The target is the head to tail adaptor, or possibly one domain of it: MTETERIRAALRISHTDADEEITQTIAAAKADMEAVGIRQQPEMDPLVMFCVELFCKSAFDFGGDKDWYQKRYRMLRDNMATMQKYQEGGVSGV

The starting binder is a nanobody, numbered sequentially along its chain: EVQLVESGGGLVQAGGSLRLSCVASGITSKLNAMAWYRQPPGNERDWVATIAGAMTLYADSVKGRFTVSRDNAKNTLYLQMNSLEPEDTATYYCWDAVRKIWGQGTLVTVSS

Predicted complex (target, then binder):
Amino acid sequence: MTETERIRAALRISHTDADEEITQTIAAAKADMEAVGIRQQPEMDPLVMFCVELFCKSAFDFGGDKDWYQKRYRMLRDNMATMQKYQEGGVSGV
Amino acid sequence: EVQLVESGGGLVQAGGSLRLSCVASGITSKLNAMAWYRQPPGNERDWVATIAGAMTLYADSVKGRFTVSRDNAKNTLYLQMNSLEPEDTATYYCWDAVRKIWGQGTLVTVSS
Repeated sequence: MTETERIRAALRISHTDADEEITQTIAAAKADMEAVGIRQQPEMDPLVMFCVELFCKSAFDFGGDKDWYQKRYRMLRDNMATMQKYQEGGVSGV
Repeated sequence: EVQLVESGGGLVQAGGSLRLSCVASGITSKLNAMAWYRQPPGNERDWVATIAGAMTLYADSVKGRFTVSRDNAKNTLYLQMNSLEPEDTATYYCWDAVRKIWGQGTLVTVSS
């Protein structure tokens, strides 16, 4: 299962017509996380994907609740930026 | 071929306002995820704001003072900058997250 397929399912979309926009939104979420110091992780990192899901639900105004998802995204992103796994100098493959 | 061109930079007094524009040319699909970055003189390029669909996000240093928006009919991304401070002095770049392309930049100088 690709990241795009996972987010499409989370958005409750049963067709692939929005997949290009979903892929672009995933990339934007990851760029935003990197901008606040969250280090790149292996594809499908569970917390990264949950954070990406919140971003996408805000961007797509899922259920009419874009502001709710934006707030939760910011809270989780900021929390992740304080975790050693996601900060500069975190141990990976050592 | 897609190109991004920023404009609207200039010299402004502290407390003043500027509005930056980023015009996308050669676009055959709509703008999706765009961002503004800035590079202060002698420093690294820093993230400023992101717009993706209905969502807008801001760096803490600019939150409440800057507003990102876009006009899809004109393929134009905007950055409204209010209450400018000398530390906002930088070259401002727009960025297309999907195509991974940068604009040429527009210089903003805020004097005290």

All structures and binding outcomes here come from computational prediction, not from measurement.

## Step 1: Ala33Val/Tyr58Gln

The thing to know about Ala33Val/Tyr58Gln is that it is predicted to weaken the interaction with the target. The binder's Ala33, in CDR1, rests against target Ala28, while Tyr58, in CDR2, only grazes target Arg74. The variant has no reliable placement. Branched valine may crowd the target helix, but either mutation could be responsible.

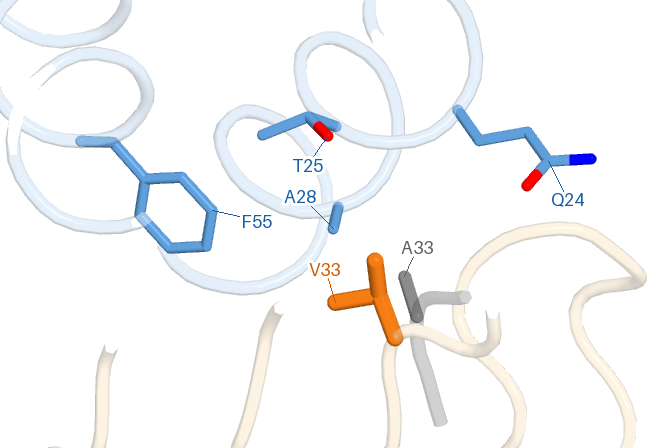
Ala33Val near target Gln24, Thr25, Ala28 and Phe55, with the old side chain gray, the new one orange and target residues blue. Here and below, any dashes link polar atoms that lie close in one sampled model; the description keeps to bonds found in a majority of the models.

## Step 2: Asn32Gln/Thr50Ser/Tyr58Leu/Val98Gly

Asn32Gln/Thr50Ser/Tyr58Leu/Val98Gly likely makes a looser binder than the starting design. In CDR1, the longer Gln32 gives up asparagine's hydrogen bond to target Gln24 and leans on target Glu21. In CDR3, Gly98 lacks the side chain that covered Gln24, and binder Trp95 leaves target Ala31. Positions 50 and 58 stay marginal, so the losses along this helix are the likelier cause.

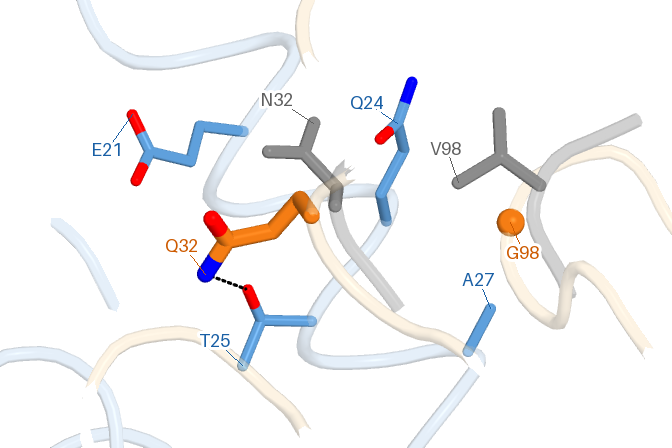
Asn32Gln and Val98Gly with target Glu21, Gln24, Thr25 and Ala27.

## Step 3: Asn32Ser/Met55His/Leu57Arg/Val98Leu

The predicted annotation for Asn32Ser/Met55His/Leu57Arg/Val98Leu is strongly affinity-reducing. In CDR2, Met55 lies against target Phe55, Ser58, Ala59 and Gln70, and Leu57 against target Gln70 and Tyr73. Making both polar may spoil this hydrophobic packing, though both mutations next to target Gln24, at 32 and 98, also come along. No dependable complex emerges to separate their effects.

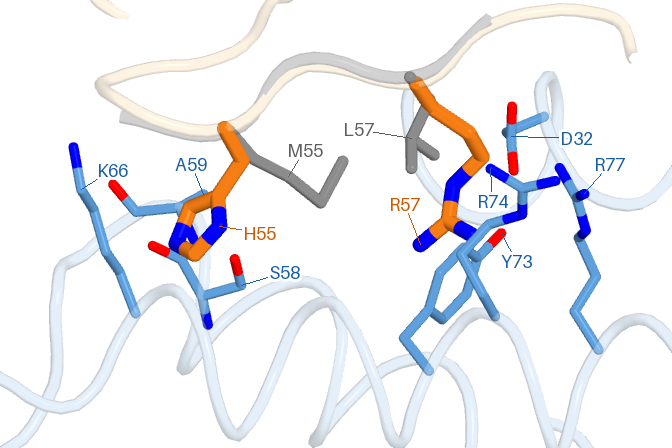
Met55His and Leu57Arg, laid onto the earlier design's pose, near target Asp32, Ser58, Ala59, Lys66, Tyr73, Arg74 and Arg77.

## Step 4: Lys30Asn/Ala52Asn/Ala54Gln/Leu57Phe

For binding to the target, Lys30Asn/Ala52Asn/Ala54Gln/Leu57Phe is predicted to be highly detrimental. Binder Lys30 only skims target Glu21, but Ala52 sits against target Phe55, and Ala54 forms a backbone-to-backbone hydrogen bond with target Ala59. A polar group at 52 or a ring at 57 could disturb this close fit, although the variant's position is too uncertain to tell.

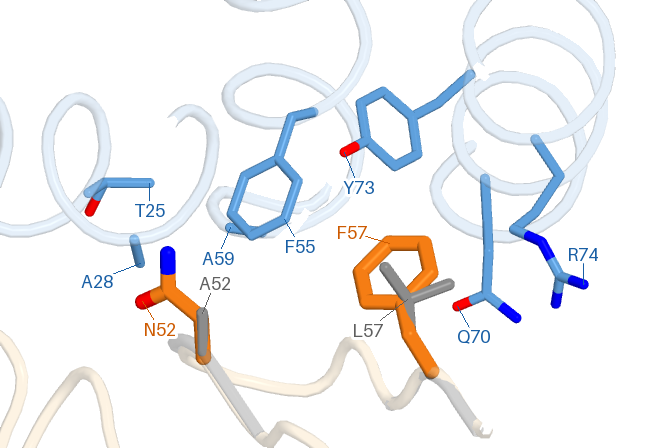
Leu57Phe and Ala52Asn, laid onto the earlier design's pose, near target Thr25, Ala28, Phe55, Ala59, Gln70, Tyr73 and Arg74.

## Step 5: Gly53Asp/Leu57Phe

The Gly53Asp/Leu57Phe variant is expected to leave this binder far less able to bind the target, and its placement is unresolved. Binder Gly53, in CDR2, just brushes target Ala59. Aspartate there could be repelled by target Glu21, while rigid phenylalanine may not fit leucine's place against target Gln70 and Tyr73.

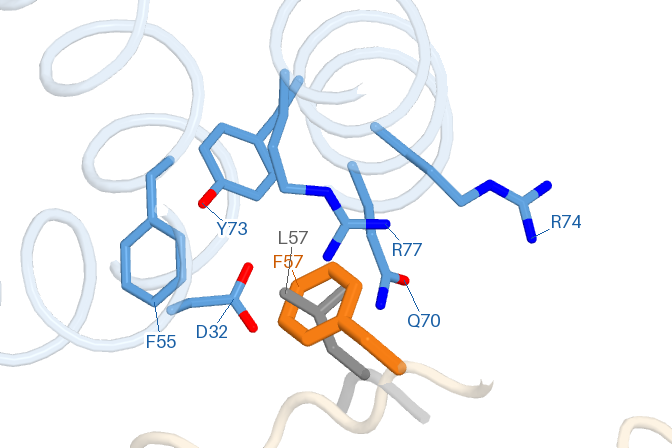
Leu57Phe near target Asp32, Phe55, Gln70, Tyr73, Arg74 and Arg77.

## Step 6: Asn32Gly/Thr56Leu/Leu57Phe/Tyr58Arg

The thing to know about Asn32Gly/Thr56Leu/Leu57Phe/Tyr58Arg is that it greatly weakens the modelled interaction. Glycine removes the binder side chain that hydrogen-bonds to target Gln24, and Arg58 brings positive charge near target Arg74. Binder Thr56 bonds to target Gln70 through its backbone, which leucine could in principle preserve. Phe57 again appears in a variant with no settled pose, but it is never tested alone.

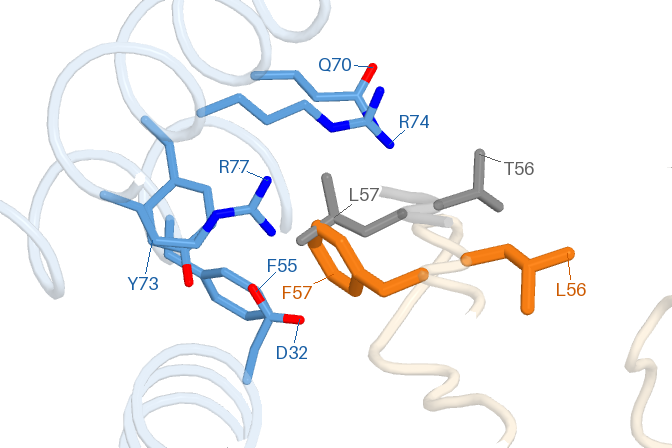
Leu57Phe and Thr56Leu near target Asp32, Phe55, Gln70, Tyr73, Arg74 and Arg77.

## Step 7: Ala33Trp

Ala33Trp likely loosens binding relative to the best design so far, still the starting one. Where alanine meets only target Ala28, tryptophan spreads across Glu21, Gln24 and Thr25 as well. Meanwhile, binder Met55 loses target Ala59. The bulky ring may prop the surfaces apart, so more contact at one position need not mean a better interface.

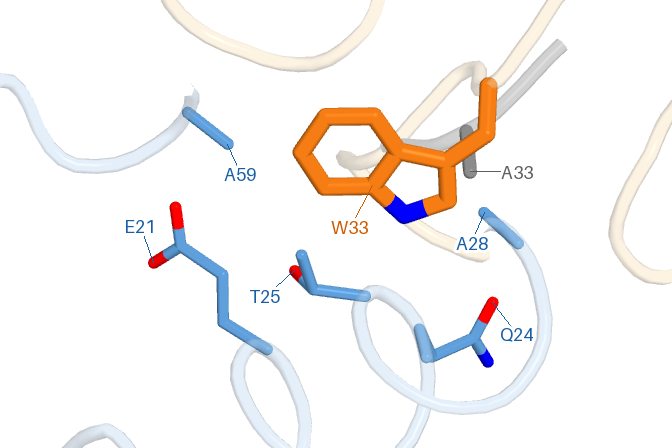
Ala33Trp with target Glu21, Gln24, Thr25, Ala28 and Ala59.

## Step 8: Met55Leu

The computed annotation for Met55Leu is affinity-enhancing. Leucine keeps the contacts with target Phe55, Ser58 and Ala59 but lets go of Gln70. Being hydrophobic yet less flexible than methionine, it may settle into this patch at a lower cost.

The rest of the interface adjusts. Binder Ala54 gains target Lys66, Asn32 trades target Gln24 for Glu21, and Trp95 leaves target Ala31. Leu55 is carried forward in the best design so far.

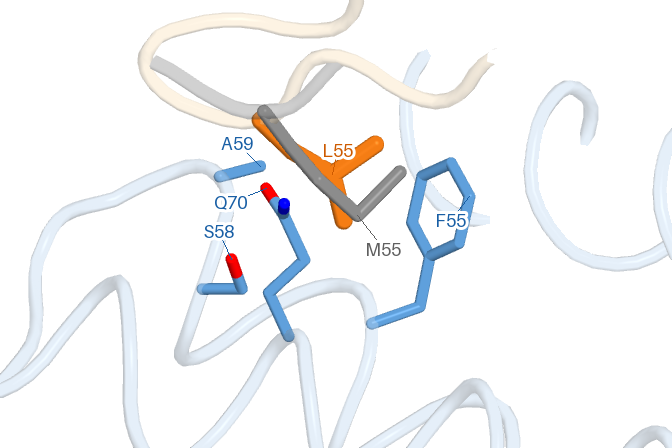
Met55Leu with target Phe55, Ser58, Ala59 and Gln70.

## Step 9: Leu57His

For binding to the target, Leu57His is predicted to be severely detrimental. Binder Leu57 now nestles against target Gln70, Tyr73 and Arg74, and changing it alone leaves no credible complex. Together with the arginine and phenylalanine variants, this suggests that the site prefers an aliphatic side chain of leucine's shape.

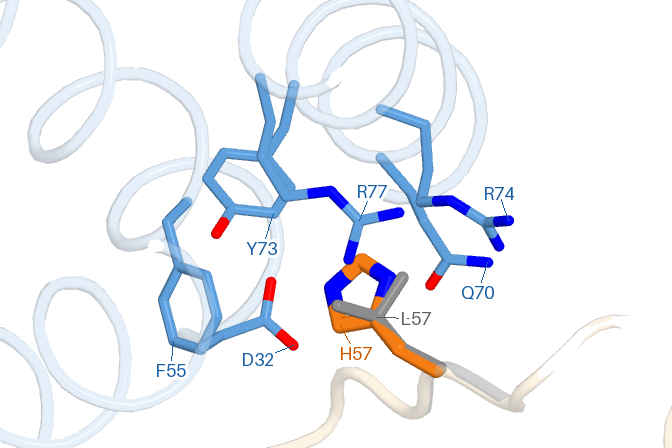
Leu57His, laid onto the earlier design's pose, near target Asp32, Phe55, Gln70, Tyr73, Arg74 and Arg77.

## Step 10: Ser29Arg/Asn32Gly/Leu55Ser/Val98Thr

The Ser29Arg/Asn32Gly/Leu55Ser/Val98Thr variant is predicted to be much less able to bind. It replaces binder Ser29 and Asn32, which hydrogen-bond to target Glu20 and Glu21 respectively. It also puts hydroxyl groups where Leu55 covers target Phe55 and Val98 meets target Gln24. With no trustworthy pose and so much changed, the cost cannot be assigned to one mutation.

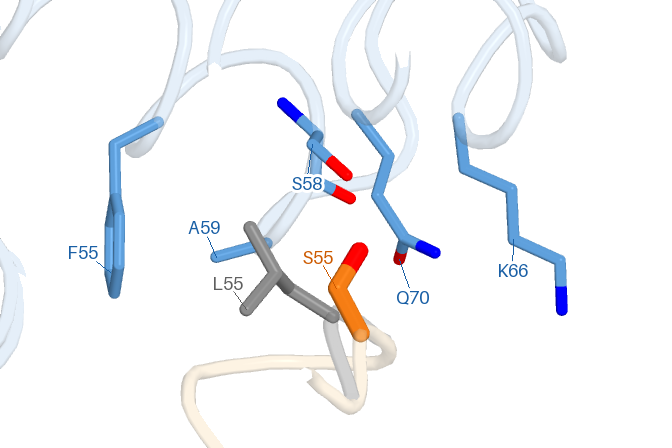
Leu55Ser, laid onto the earlier design's pose, near target Phe55, Ser58, Ala59, Lys66 and Gln70.

## Step 11: Gly53Ala

The thing to know about Gly53Ala is that it sharply weakens the predicted interaction. Binder Gly53 has only a faint contact with target Ala59, yet one added methyl group leaves the docking uncertain. The contacts do not explain this. Alanine may sacrifice glycine's backbone freedom without offering any interaction in return.

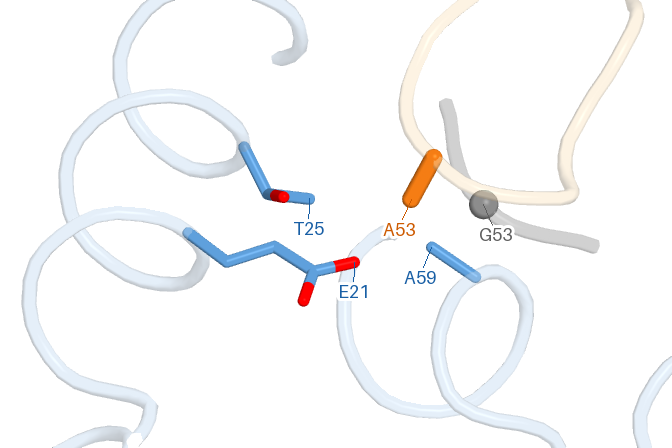
Gly53Ala near target Glu21, Thr25 and Ala59.

## Step 12: Ser29Trp/Ala52His

Ser29Trp/Ala52His likely makes a far looser binder than the best design so far, with no clear binding position. Trp29 removes the binder hydroxyl that can bond to target Glu20, and His52 puts a polar ring where a methyl group meets target Phe55. As in step 4, crowding at 52 is plausible but not isolated.

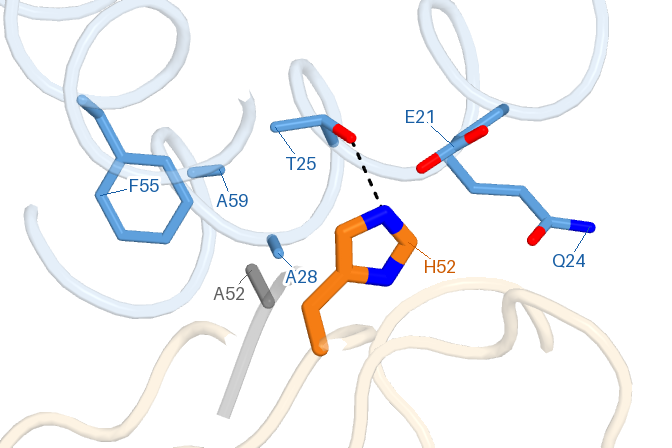
Ala52His near target Glu21, Gln24, Thr25, Ala28, Phe55 and Ala59.

## Step 13: Lys30Gly/Leu55Asn/Leu57Asn/Arg99Gly

In the prediction, Lys30Gly/Leu55Asn/Leu57Asn/Arg99Gly is strongly affinity-reducing. Binder Lys30 currently forms a salt bridge with target Glu21, which glycine cannot do, while Arg99 is peripheral to target Glu20 and Gln24. Asparagine is close to leucine in size but polar, so it probably suits neither CDR2 packing site. The variant cannot be placed with confidence.

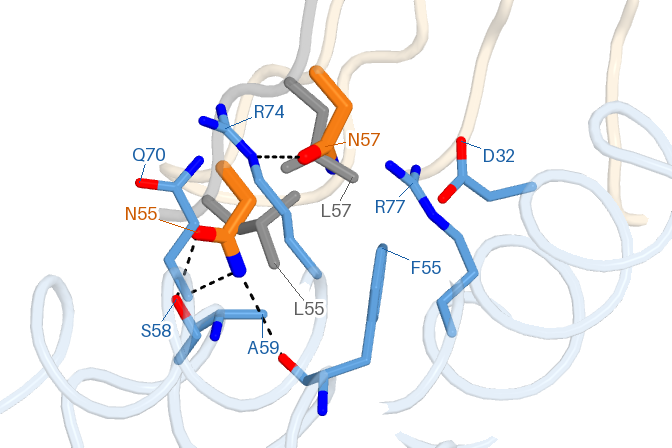
Leu57Asn and Leu55Asn near target Asp32, Phe55, Ser58, Ala59, Gln70, Arg74 and Arg77.

## Step 14: Thr56Trp

For binding to the target, Thr56Trp is expected to be detrimental. The binder's backbone hydrogen bond to target Gln70 survives, and the large ring finds no new partner. The unchanged contacts leave the decline unexplained.

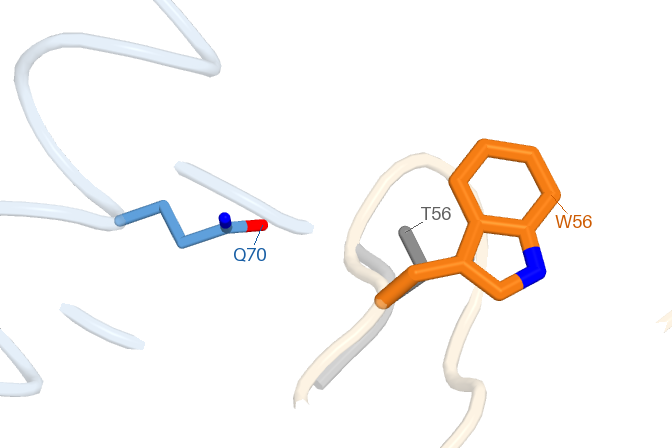
Thr56Trp with target Gln70.

## Step 15: Ala54Leu/Leu55Met

The Ala54Leu/Leu55Met variant is predicted to leave the binder less able to bind. Leu54 keeps the backbone bond to target Ala59 and the contact with Lys66, and adds Asp61, though it cannot complement either charge. Met55 regains target Gln70 but loses Ala59. Undoing the gain from step 8 may account for the result, so leucine's effect at 54 remains unclear.

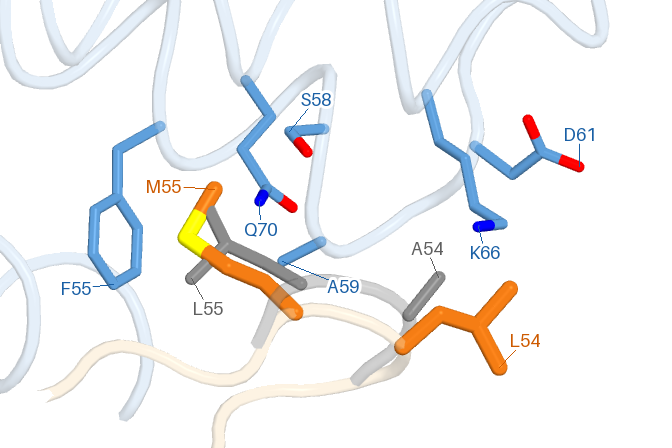
Leu55Met and Ala54Leu with target Phe55, Ser58, Ala59, Asp61, Lys66 and Gln70.

## Step 16: Leu55Ile/Tyr58Phe

The thing to know about Leu55Ile/Tyr58Phe is that it is computed to weaken the interaction greatly, leaving no convincing pose. Both mutations look conservative. Isoleucine, however, branches closer to the backbone and may fit poorly against target Phe55, Ser58 and Ala59. Binder Tyr58 hardly reaches target Arg74, but the loss of its hydroxyl could also matter.

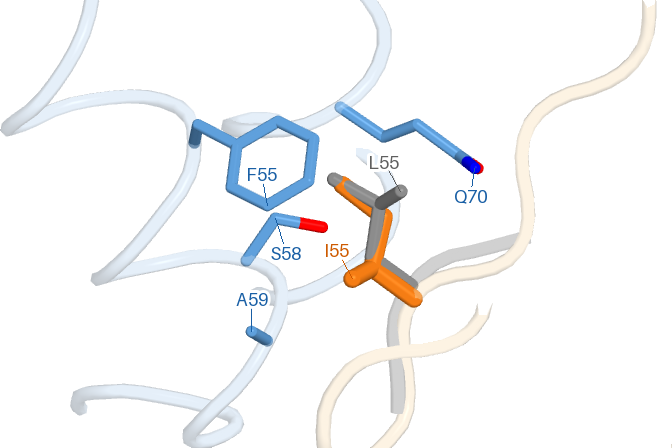
Leu55Ile near target Phe55, Ser58, Ala59 and Gln70.

## Step 17: Ala33Gly/Ala54Lys

Ala33Gly/Ala54Lys likely makes a much tighter binder than the best design so far. Binder Ala33 has been resting on target Gln24. Gly33 merely brushes target Ala28, and the neighboring Asn32 regains contact with Gln24. Lys54 keeps the backbone bond to target Ala59 and now lies against that residue instead of Lys66.

Less bulk at 33 may let CDR1 seat better, consistent with the valine and tryptophan results, but neither mutation is tested alone. Both are carried forward.

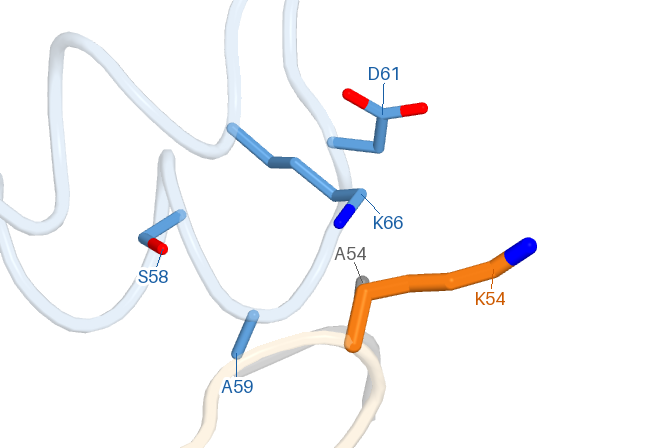
Ala54Lys with target Ser58, Ala59, Asp61 and Lys66.

## Step 18: Ser29Lys/Lys30His/Gly53Arg/Val98Leu

The predicted annotation for Ser29Lys/Lys30His/Gly53Arg/Val98Leu is affinity-enhancing. Binder positions 29, 30 and 53, all marginal after step 17, now engage. Lys29 lies along target Glu20, and His30 meets target Glu21 while its backbone bonds to Gln24. Arg53 forms a salt bridge with Glu21 and rests on target Ala59 and Phe60. Leu98 extends valine's contact with Gln24 to target Thr23 and Ala27.

Elsewhere, binder Lys54 trades side-chain contact with target Ala59 for a salt bridge with Asp61, Leu55 reaches Gln70, and Ala97 reaches Ala27. Binder Thr50 loses a hydrogen bond to target Asp32, and Leu57 leaves Tyr73.

Arginine's reach and charge may repay the loss of glycine at 53 in a way that alanine and aspartate cannot, though the surrounding sequence also differs. The credit belongs to the group, and all four mutations are kept.

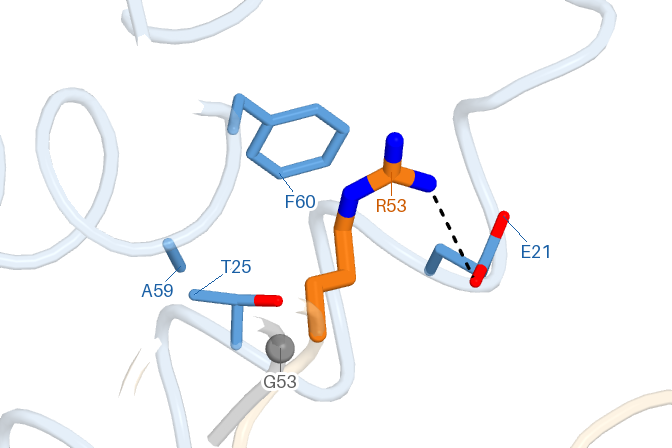
Gly53Arg with target Glu21, Thr25, Ala59 and Phe60.

## What the predictions favor

The best design overall carries Ser29Lys/Lys30His/Ala33Gly/Gly53Arg/Ala54Lys/Met55Leu/Val98Leu. It has a confidently modelled interface and is predicted to bind far better than the starting design.

Its sequence is: EVQLVESGGGLVQAGGSLRLSCVASGITKHLNGMAWYRQPPGNERDWVATIARKLTLYADSVKGRFTVSRDNAKNTLYLQMNSLEPEDTATYYCWDALRKIWGQGTLVTVSS

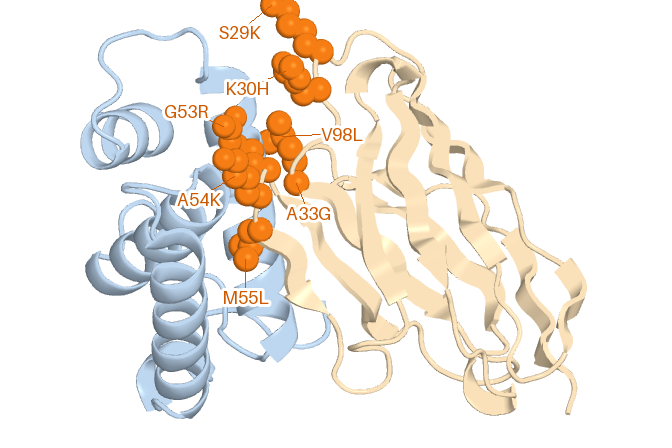
The whole final complex, with the target pale blue, the binder pale orange and side chains that differ from the start as orange spheres.

In CDR2, the predictions favor well-fitted aliphatic side chains: Ala52 against target Phe55, Leu55 against target Phe55, Ser58 and Ala59, and Leu57 against target Gln70. The two leucines have the most direct support, from single mutations. Backbone hydrogen bonds from binder positions 54 and 56 to target Ala59 and Gln70 hold this loop in place.

Around that core, long basic side chains appear to suit the target's acidic residues, with Arg53 at Glu21, Lys54 at Asp61 and Lys29 beside Glu20. Along the target helix from Glu21 to Ala31, the favored binder has polar His30 and Asn32, a minimal residue at 33, and hydrophobic Trp95, Ala97 and Leu98. These preferences rest on combined mutations and modelled contacts. Binder Lys63 remains close to target Arg74, a like-charge pairing that is left untested.

The predictions argue against bulk at binder positions 33 and 56, alanine at 53, and histidine at 57. Less directly, they disfavor larger residues at 52, replacing Asn32, polar residues or isoleucine at 55, and other polar or aromatic residues at 57.